Client: The target is PTS sugar transporter subunit IIB from Actinomycetota: MKIIAVCGMGIGTSVLLKMNAEKVLETLGVSAEVQAADISKAKVDGPSADIILTTPELVYQLEKMPGKIVAIDHVFDLVEIREKLSAALS

My starting nanobody, numbered sequentially along the chain: QVQLVESGGGLVQAGDSLRLSCAASGRSRTFLGYAWFRQAPGKEREFVAAIISVRGKTYYADSVRGRFTISKDNAKNTVNLRMNSLKSEDTAIYYCAASLTLSPGSIRNGNEYDYWGQGTQVTVSS

Consultant: All structures and binding outcomes here are computed predictions, not laboratory measurements.

Client: The binder's R29, in CDR1, forms a salt bridge with the target's E83. Would R to K at position 29 be a gain or a loss for binding?

Consultant: A predicted loss. The variant has no reliable pose, so contacts cannot explain it. Keeping the positive charge is apparently not enough.

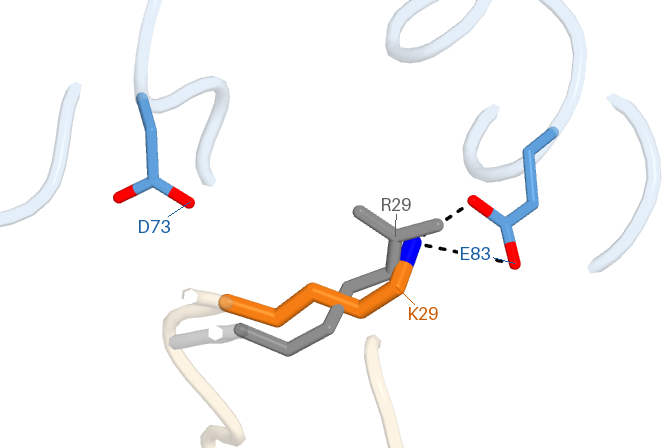
R to K at position 29 near target D73 and E83, with the old side chain gray, the new one orange and target residues blue. Only one of the repeated predictions is pictured each time, with dashes for its possible hydrogen bonds; the discussion ignores those that don't recur across predictions.

Client: Is a variant with R to H at position 29, replacing that same bridge, a stronger binder?

Consultant: No, equivalent in the prediction. Histidine hydrogen-bonds to the target's E83 and lies against E80 and K84, which may compensate. We keep arginine.

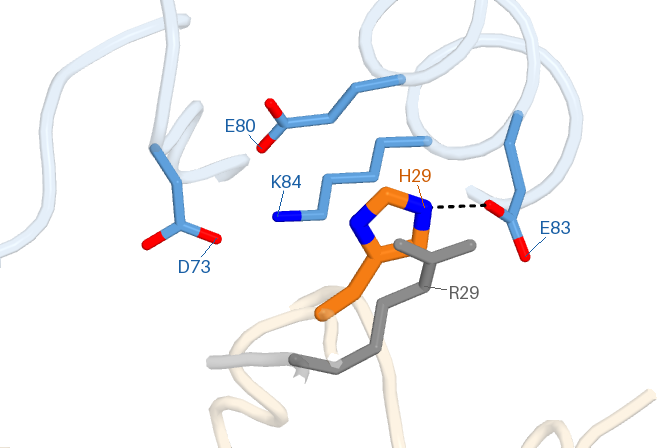
R to H at position 29, with target E80, E83 and K84.

Client: In CDR3, S103 grazes the target's K68. Is S to T at position 103 a gain, a loss or neutral?

Consultant: Neutral, as modelled. Threonine hydrogen-bonds to K68 and a few contacts appear elsewhere, without evident benefit. Serine stays.

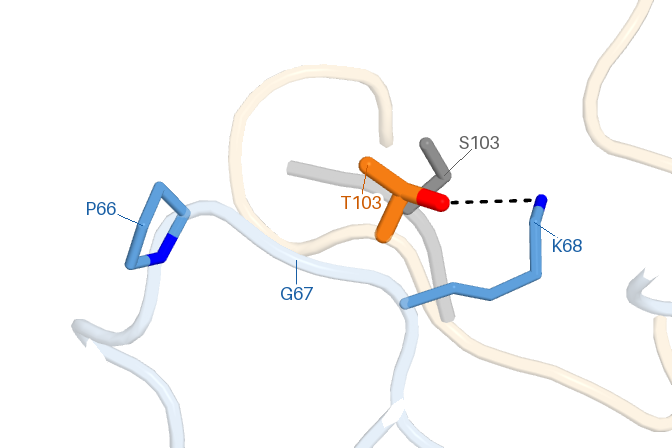
S to T at position 103, with target P66, G67 and K68.

Client: CDR1's T30 hydrogen-bonds to the target's D73. Is the variant with T to N at position 30 predicted to bind better?

Consultant: No, predicted comparable, so threonine stays. Asparagine only brushes D73 and K84. The binder's Y115 loses its bond to the target's E83 while R29 gains a bridge to D77, so the changes may cancel.

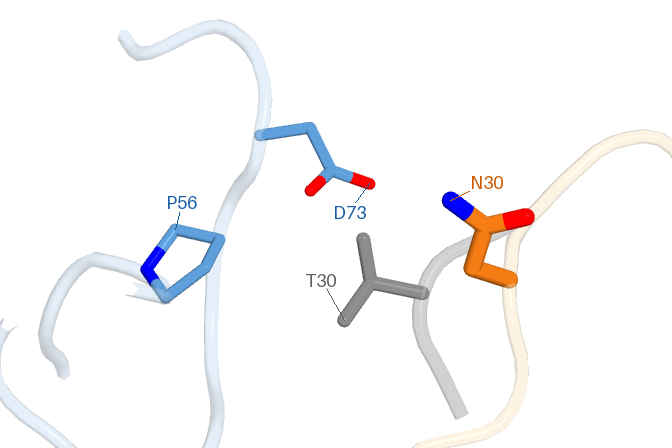
T to N at position 30, with target P56 and D73.

Client: CDR3's P104 skims the target's E63, M65 and G67. Would P to L at position 104 help or hurt?

Consultant: It is predicted to help, making this the best design so far. Leucine rests against E63, probably because its longer side chain reaches a loop surface that proline hardly covers.

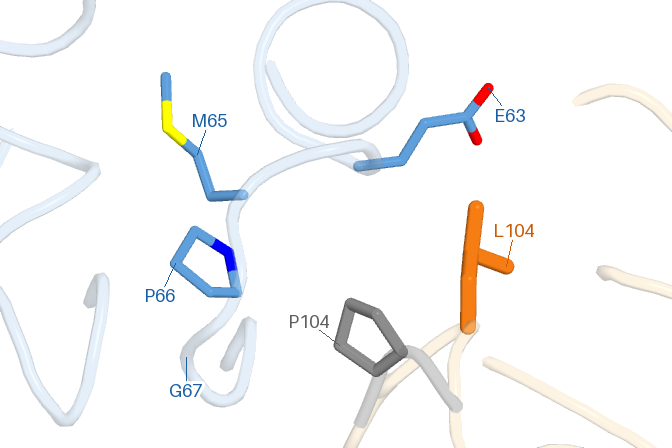
P to L at position 104, with target E63, M65 and G67.

Client: CDR2's V54 sits against the target's helical V59. Does V to A at position 54 give a stronger binder?

Consultant: No, the prediction is level. Alanine touches V59 and Y60, suggesting valine's extra bulk is unnecessary. The edit is not adopted.

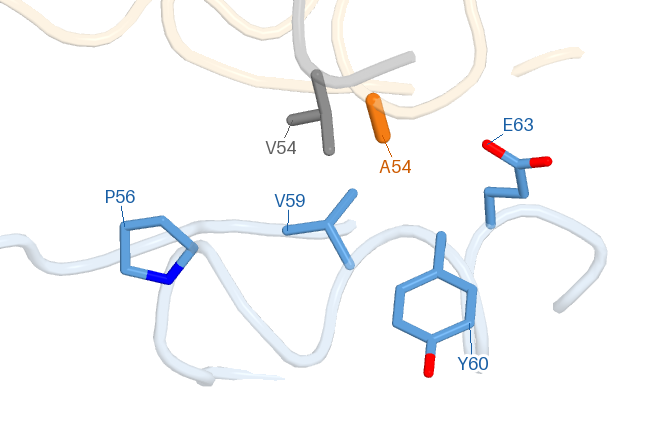
V to A at position 54, with target V59 and Y60.

Client: In CDR3, L100 contacts the target's E83, K84 and A87, L102 pairs backbones with I69, and Y115 hydrogen-bonds to E83. How would you label L to F at position 100, L to A at position 102 and Y to F at position 115 together?

Consultant: A large predicted loss, with no dependable pose. Added bulk, a shortened side chain or the missing hydroxyl could each matter, but this variant cannot separate them.

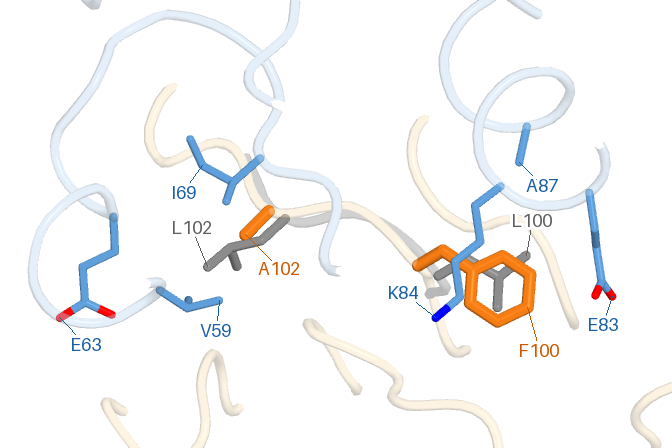
L to F at position 100 and L to A at position 102, with target I69, E83, K84 and A87.

Client: R29 now bridges to the target's D77 and E83 and touches E80. Is R to Q at position 29 predicted to be better?

Consultant: No, about the same, and arginine stays. Glutamine makes no lasting contact, so those bridges seem dispensable, leaving the lysine result unexplained.

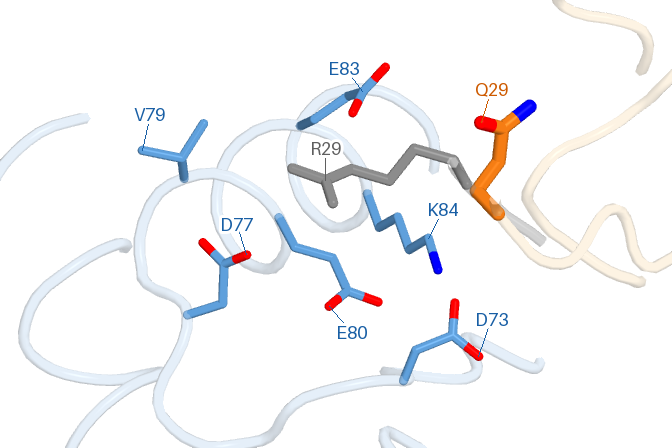
R to Q at position 29, with target D77, E80 and E83.

Client: CDR2's R55 lies against the target's Y60. Would R to E at position 55 be a gain or a loss?

Consultant: A computed loss. Glutamate still touches Y60 but brings negative charge near the target's E63, and repulsion is the likely cost.

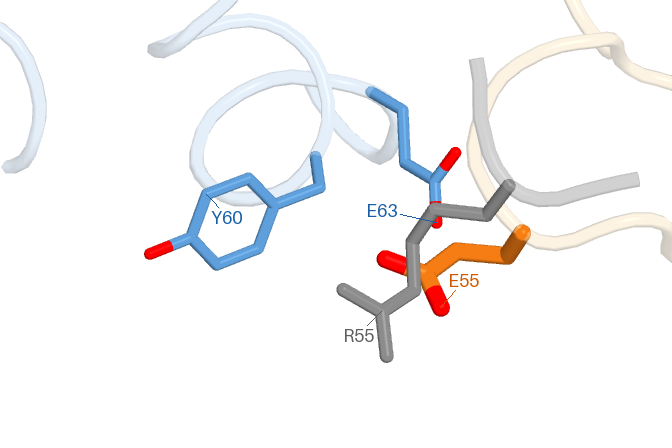
R to E at position 55, with target Y60 and E63.

Client: Take R to Y at position 29, L to I at position 102 and Y to W at position 115. The old residues meet the target's D77, E80 and E83, its I69 backbone, and E83, respectively. Is this variant stronger?

Consultant: No, it is predicted to be much weaker, and no trustworthy pose emerges. No single edit can be blamed, though both disrupted triple variants alter positions 102 and 115.

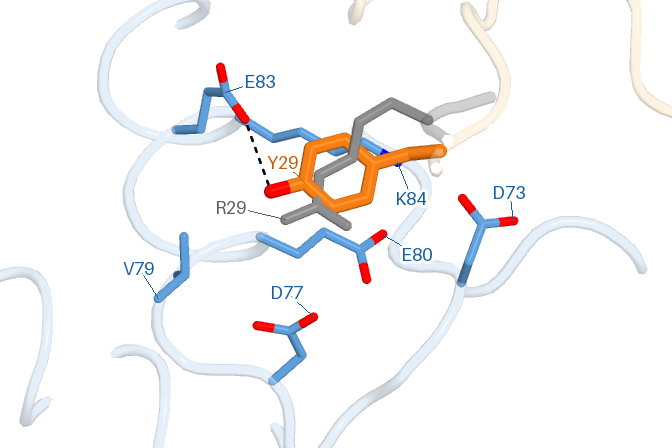
R to Y at position 29, with target D77, E80 and E83.

Client: S103 lightly touches the target's P66 and K68. Gain, loss or neutral for S to Q at position 103?

Consultant: A predicted gain, and it becomes the best design so far. Glutamine hydrogen-bonds to the P66 backbone and lies along G67 and K68. Its length probably lets it reach loop backbone that serine and threonine miss.

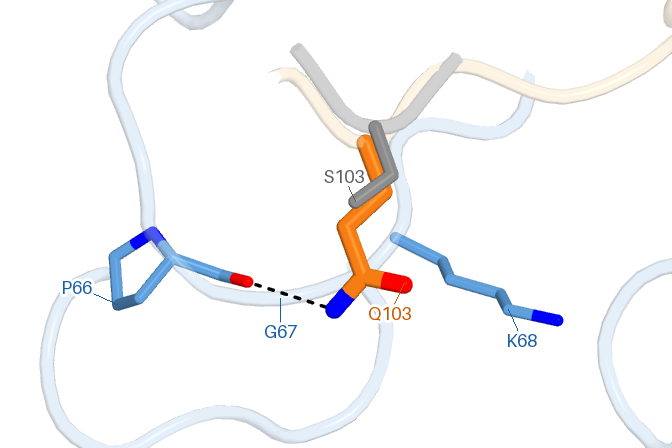
S to Q at position 103, with target P66, G67 and K68.

Client: V54 now has no persistent target contact. Is V to A at position 54 predicted to be better in this setting?

Consultant: No, comparable again. Alanine meets the target's V59, apparently to little effect, so valine remains.

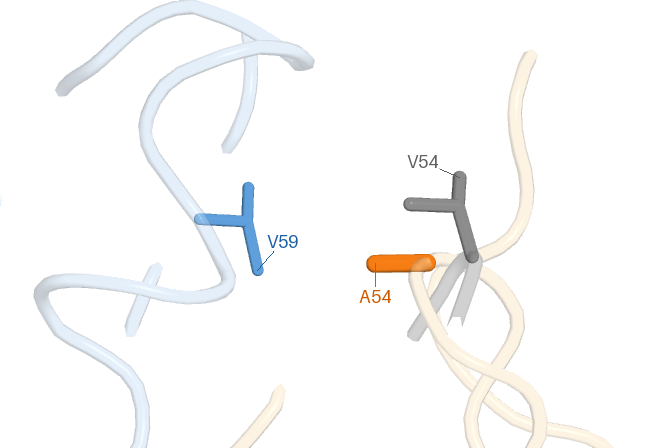
V to A at position 54, with target V59.

Client: L100 rests on the target's helix at E83, K84 and A87. Would L to I at position 100 be a gain or a loss?

Consultant: A modelled loss. Isoleucine keeps K84 and A87 but gives up E83, and the binder's T30 loses a backbone hydrogen bond to the target's D73. Branching nearer the backbone probably fits this helix less well.

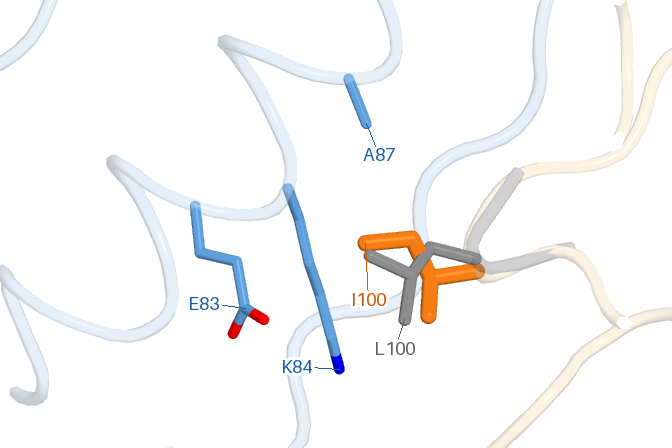
L to I at position 100, with target E83, K84 and A87.

Client: Consider V to A at position 54, G to R at position 105 and E to F at position 112. V54 and CDR3's G105 lack stable contacts, while CDR3's E112 forms a salt bridge with the target's K68. Is the combination stronger?

Consultant: Yes, predicted stronger, and all three edits enter the best design so far. R105 hydrogen-bonds to the target's P66 backbone, A54 grazes V59, and F112 has no settled contact. The binder's T30 and L32 lose a contact each. The new bond may help, but credit is uncertain, since only the alanine has been seen alone, and it is neutral.

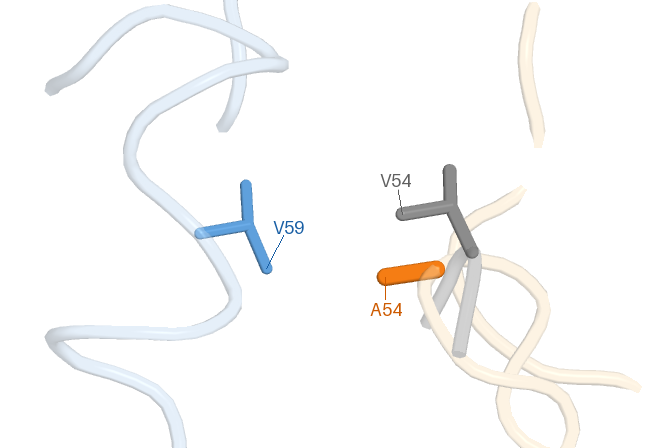
V to A at position 54, with target V59.

Client: Q103 holds the target's P66 to K68, L104 touches E63 and K64, and Y115 brushes E83. How do you label Q to L at position 103, L to H at position 104 and Y to I at position 115?

Consultant: A large predicted loss. L103 still touches G67 and K68, but its side chain cannot hydrogen-bond to P66. H104 and I115 make no consistent contact. A looser hold on the target's loop is plausible, though the edits are not separated.

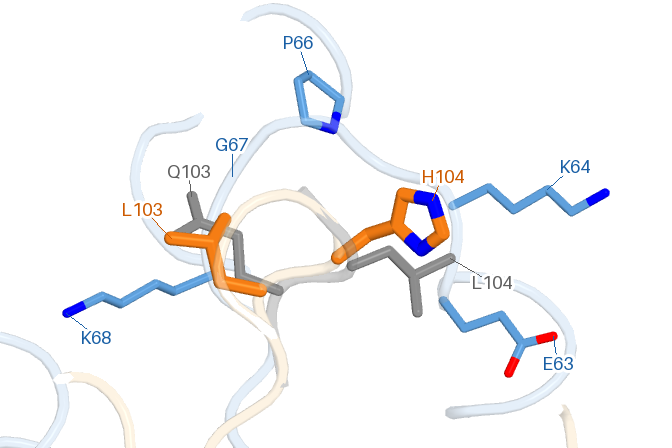
Q to L at position 103 and L to H at position 104, with target E63, K64 and P66 to K68.

Client: R29 currently touches the target's E80 and bridges to E83. Is R to H at position 29 predicted to be better here?

Consultant: No, predicted similar. Histidine again hydrogen-bonds to E83, and the bridge again seems optional. Arginine stays.

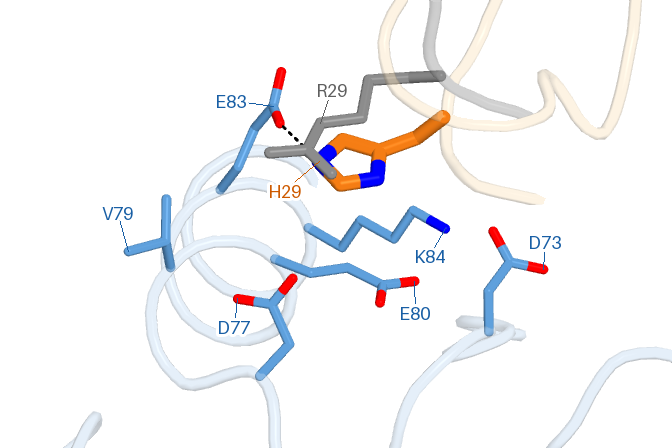
R to H at position 29, with target E80 and E83.

Client: L102 touches the target's E63 and pairs backbones with I69 on a strand. Would L to R at position 102 help or hurt?

Consultant: It is predicted to hurt badly. Arginine keeps the pairing and adds hydrogen bonds to the backbone of E63, M65 and G67. However, the binder's Q103 loses the target's P66 and G67, and L104 loses E63. The long, charged side chain may disturb its neighbours' fit.

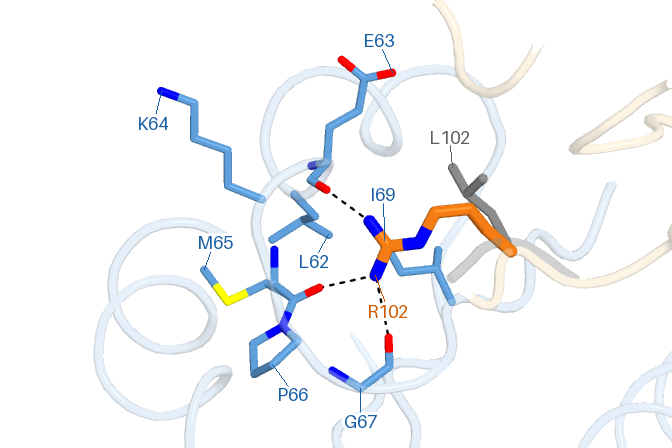
L to R at position 102, with target E63, M65, G67 and I69.

Client: T30 hydrogen-bonds to the target's D73, CDR1's L32 contacts A71, and R105 bonds to the P66 backbone. Do T to A at position 30, L to H at position 32 and R to L at position 105 give a stronger binder?

Consultant: No, a far weaker one by prediction. A30 loses contact, H32 only skims V59 and A71, and L105 touches P66 without the bond. New bridges from the binder's R27 and R29 to the target's E83 and D77 do not rescue it. Lost hydrogen bonds and nonpolar contact may all contribute.

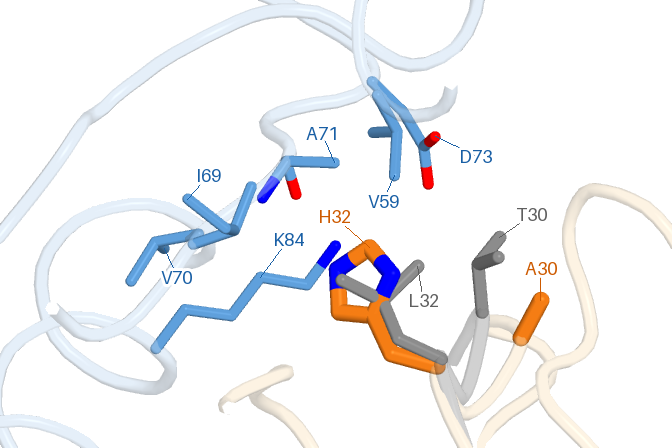
T to A at position 30 and L to H at position 32, with target V59, A71 and D73.

Client: Which design is best overall?

Consultant: The one with A54, Q103, L104, R105 and F112, predicted to bind far better than the start, with a confidently modelled interface: QVQLVESGGGLVQAGDSLRLSCAASGRSRTFLGYAWFRQAPGKEREFVAAIISARGKTYYADSVRGRFTISKDNAKNTVNLRMNSLKSEDTAIYYCAASLTLQLRSIRNGNFYDYWGQGTQVTVSS

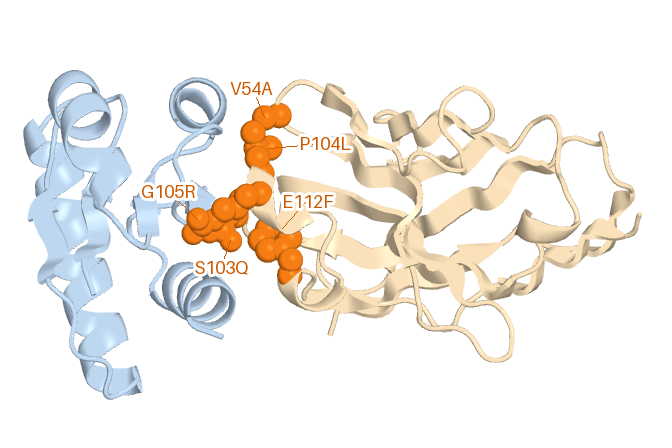
The final complex, with the target pale blue, the binder pale orange and changed side chains as orange spheres.

Client: What does this target want from a binder?

Consultant: The predictions favor a CDR3 that spans the target's helix, strand and loop. Leucine at binder position 100 suits E83 and A87, with T101 against A87 and A88. L102 pairs with the I69 backbone. Along the target's loop, they favor leucine at 104 against E63 and K64, glutamine at 103 bonding to the P66 backbone and, less certainly, arginine at 105 doing likewise.

Around that core, the binder's T30 meets the target's D73, L32 meets A71, and R55 meets Y60. Position 54 accepts valine or alanine, and 29 accepts arginine, histidine or glutamine.

The predictions argue against lysine at 29, negative charge at 55, isoleucine at 100 and arginine at 102. Extra salt bridges or hydrogen bonds do not reliably help, especially when neighbouring residues lose their hold on the target's loop.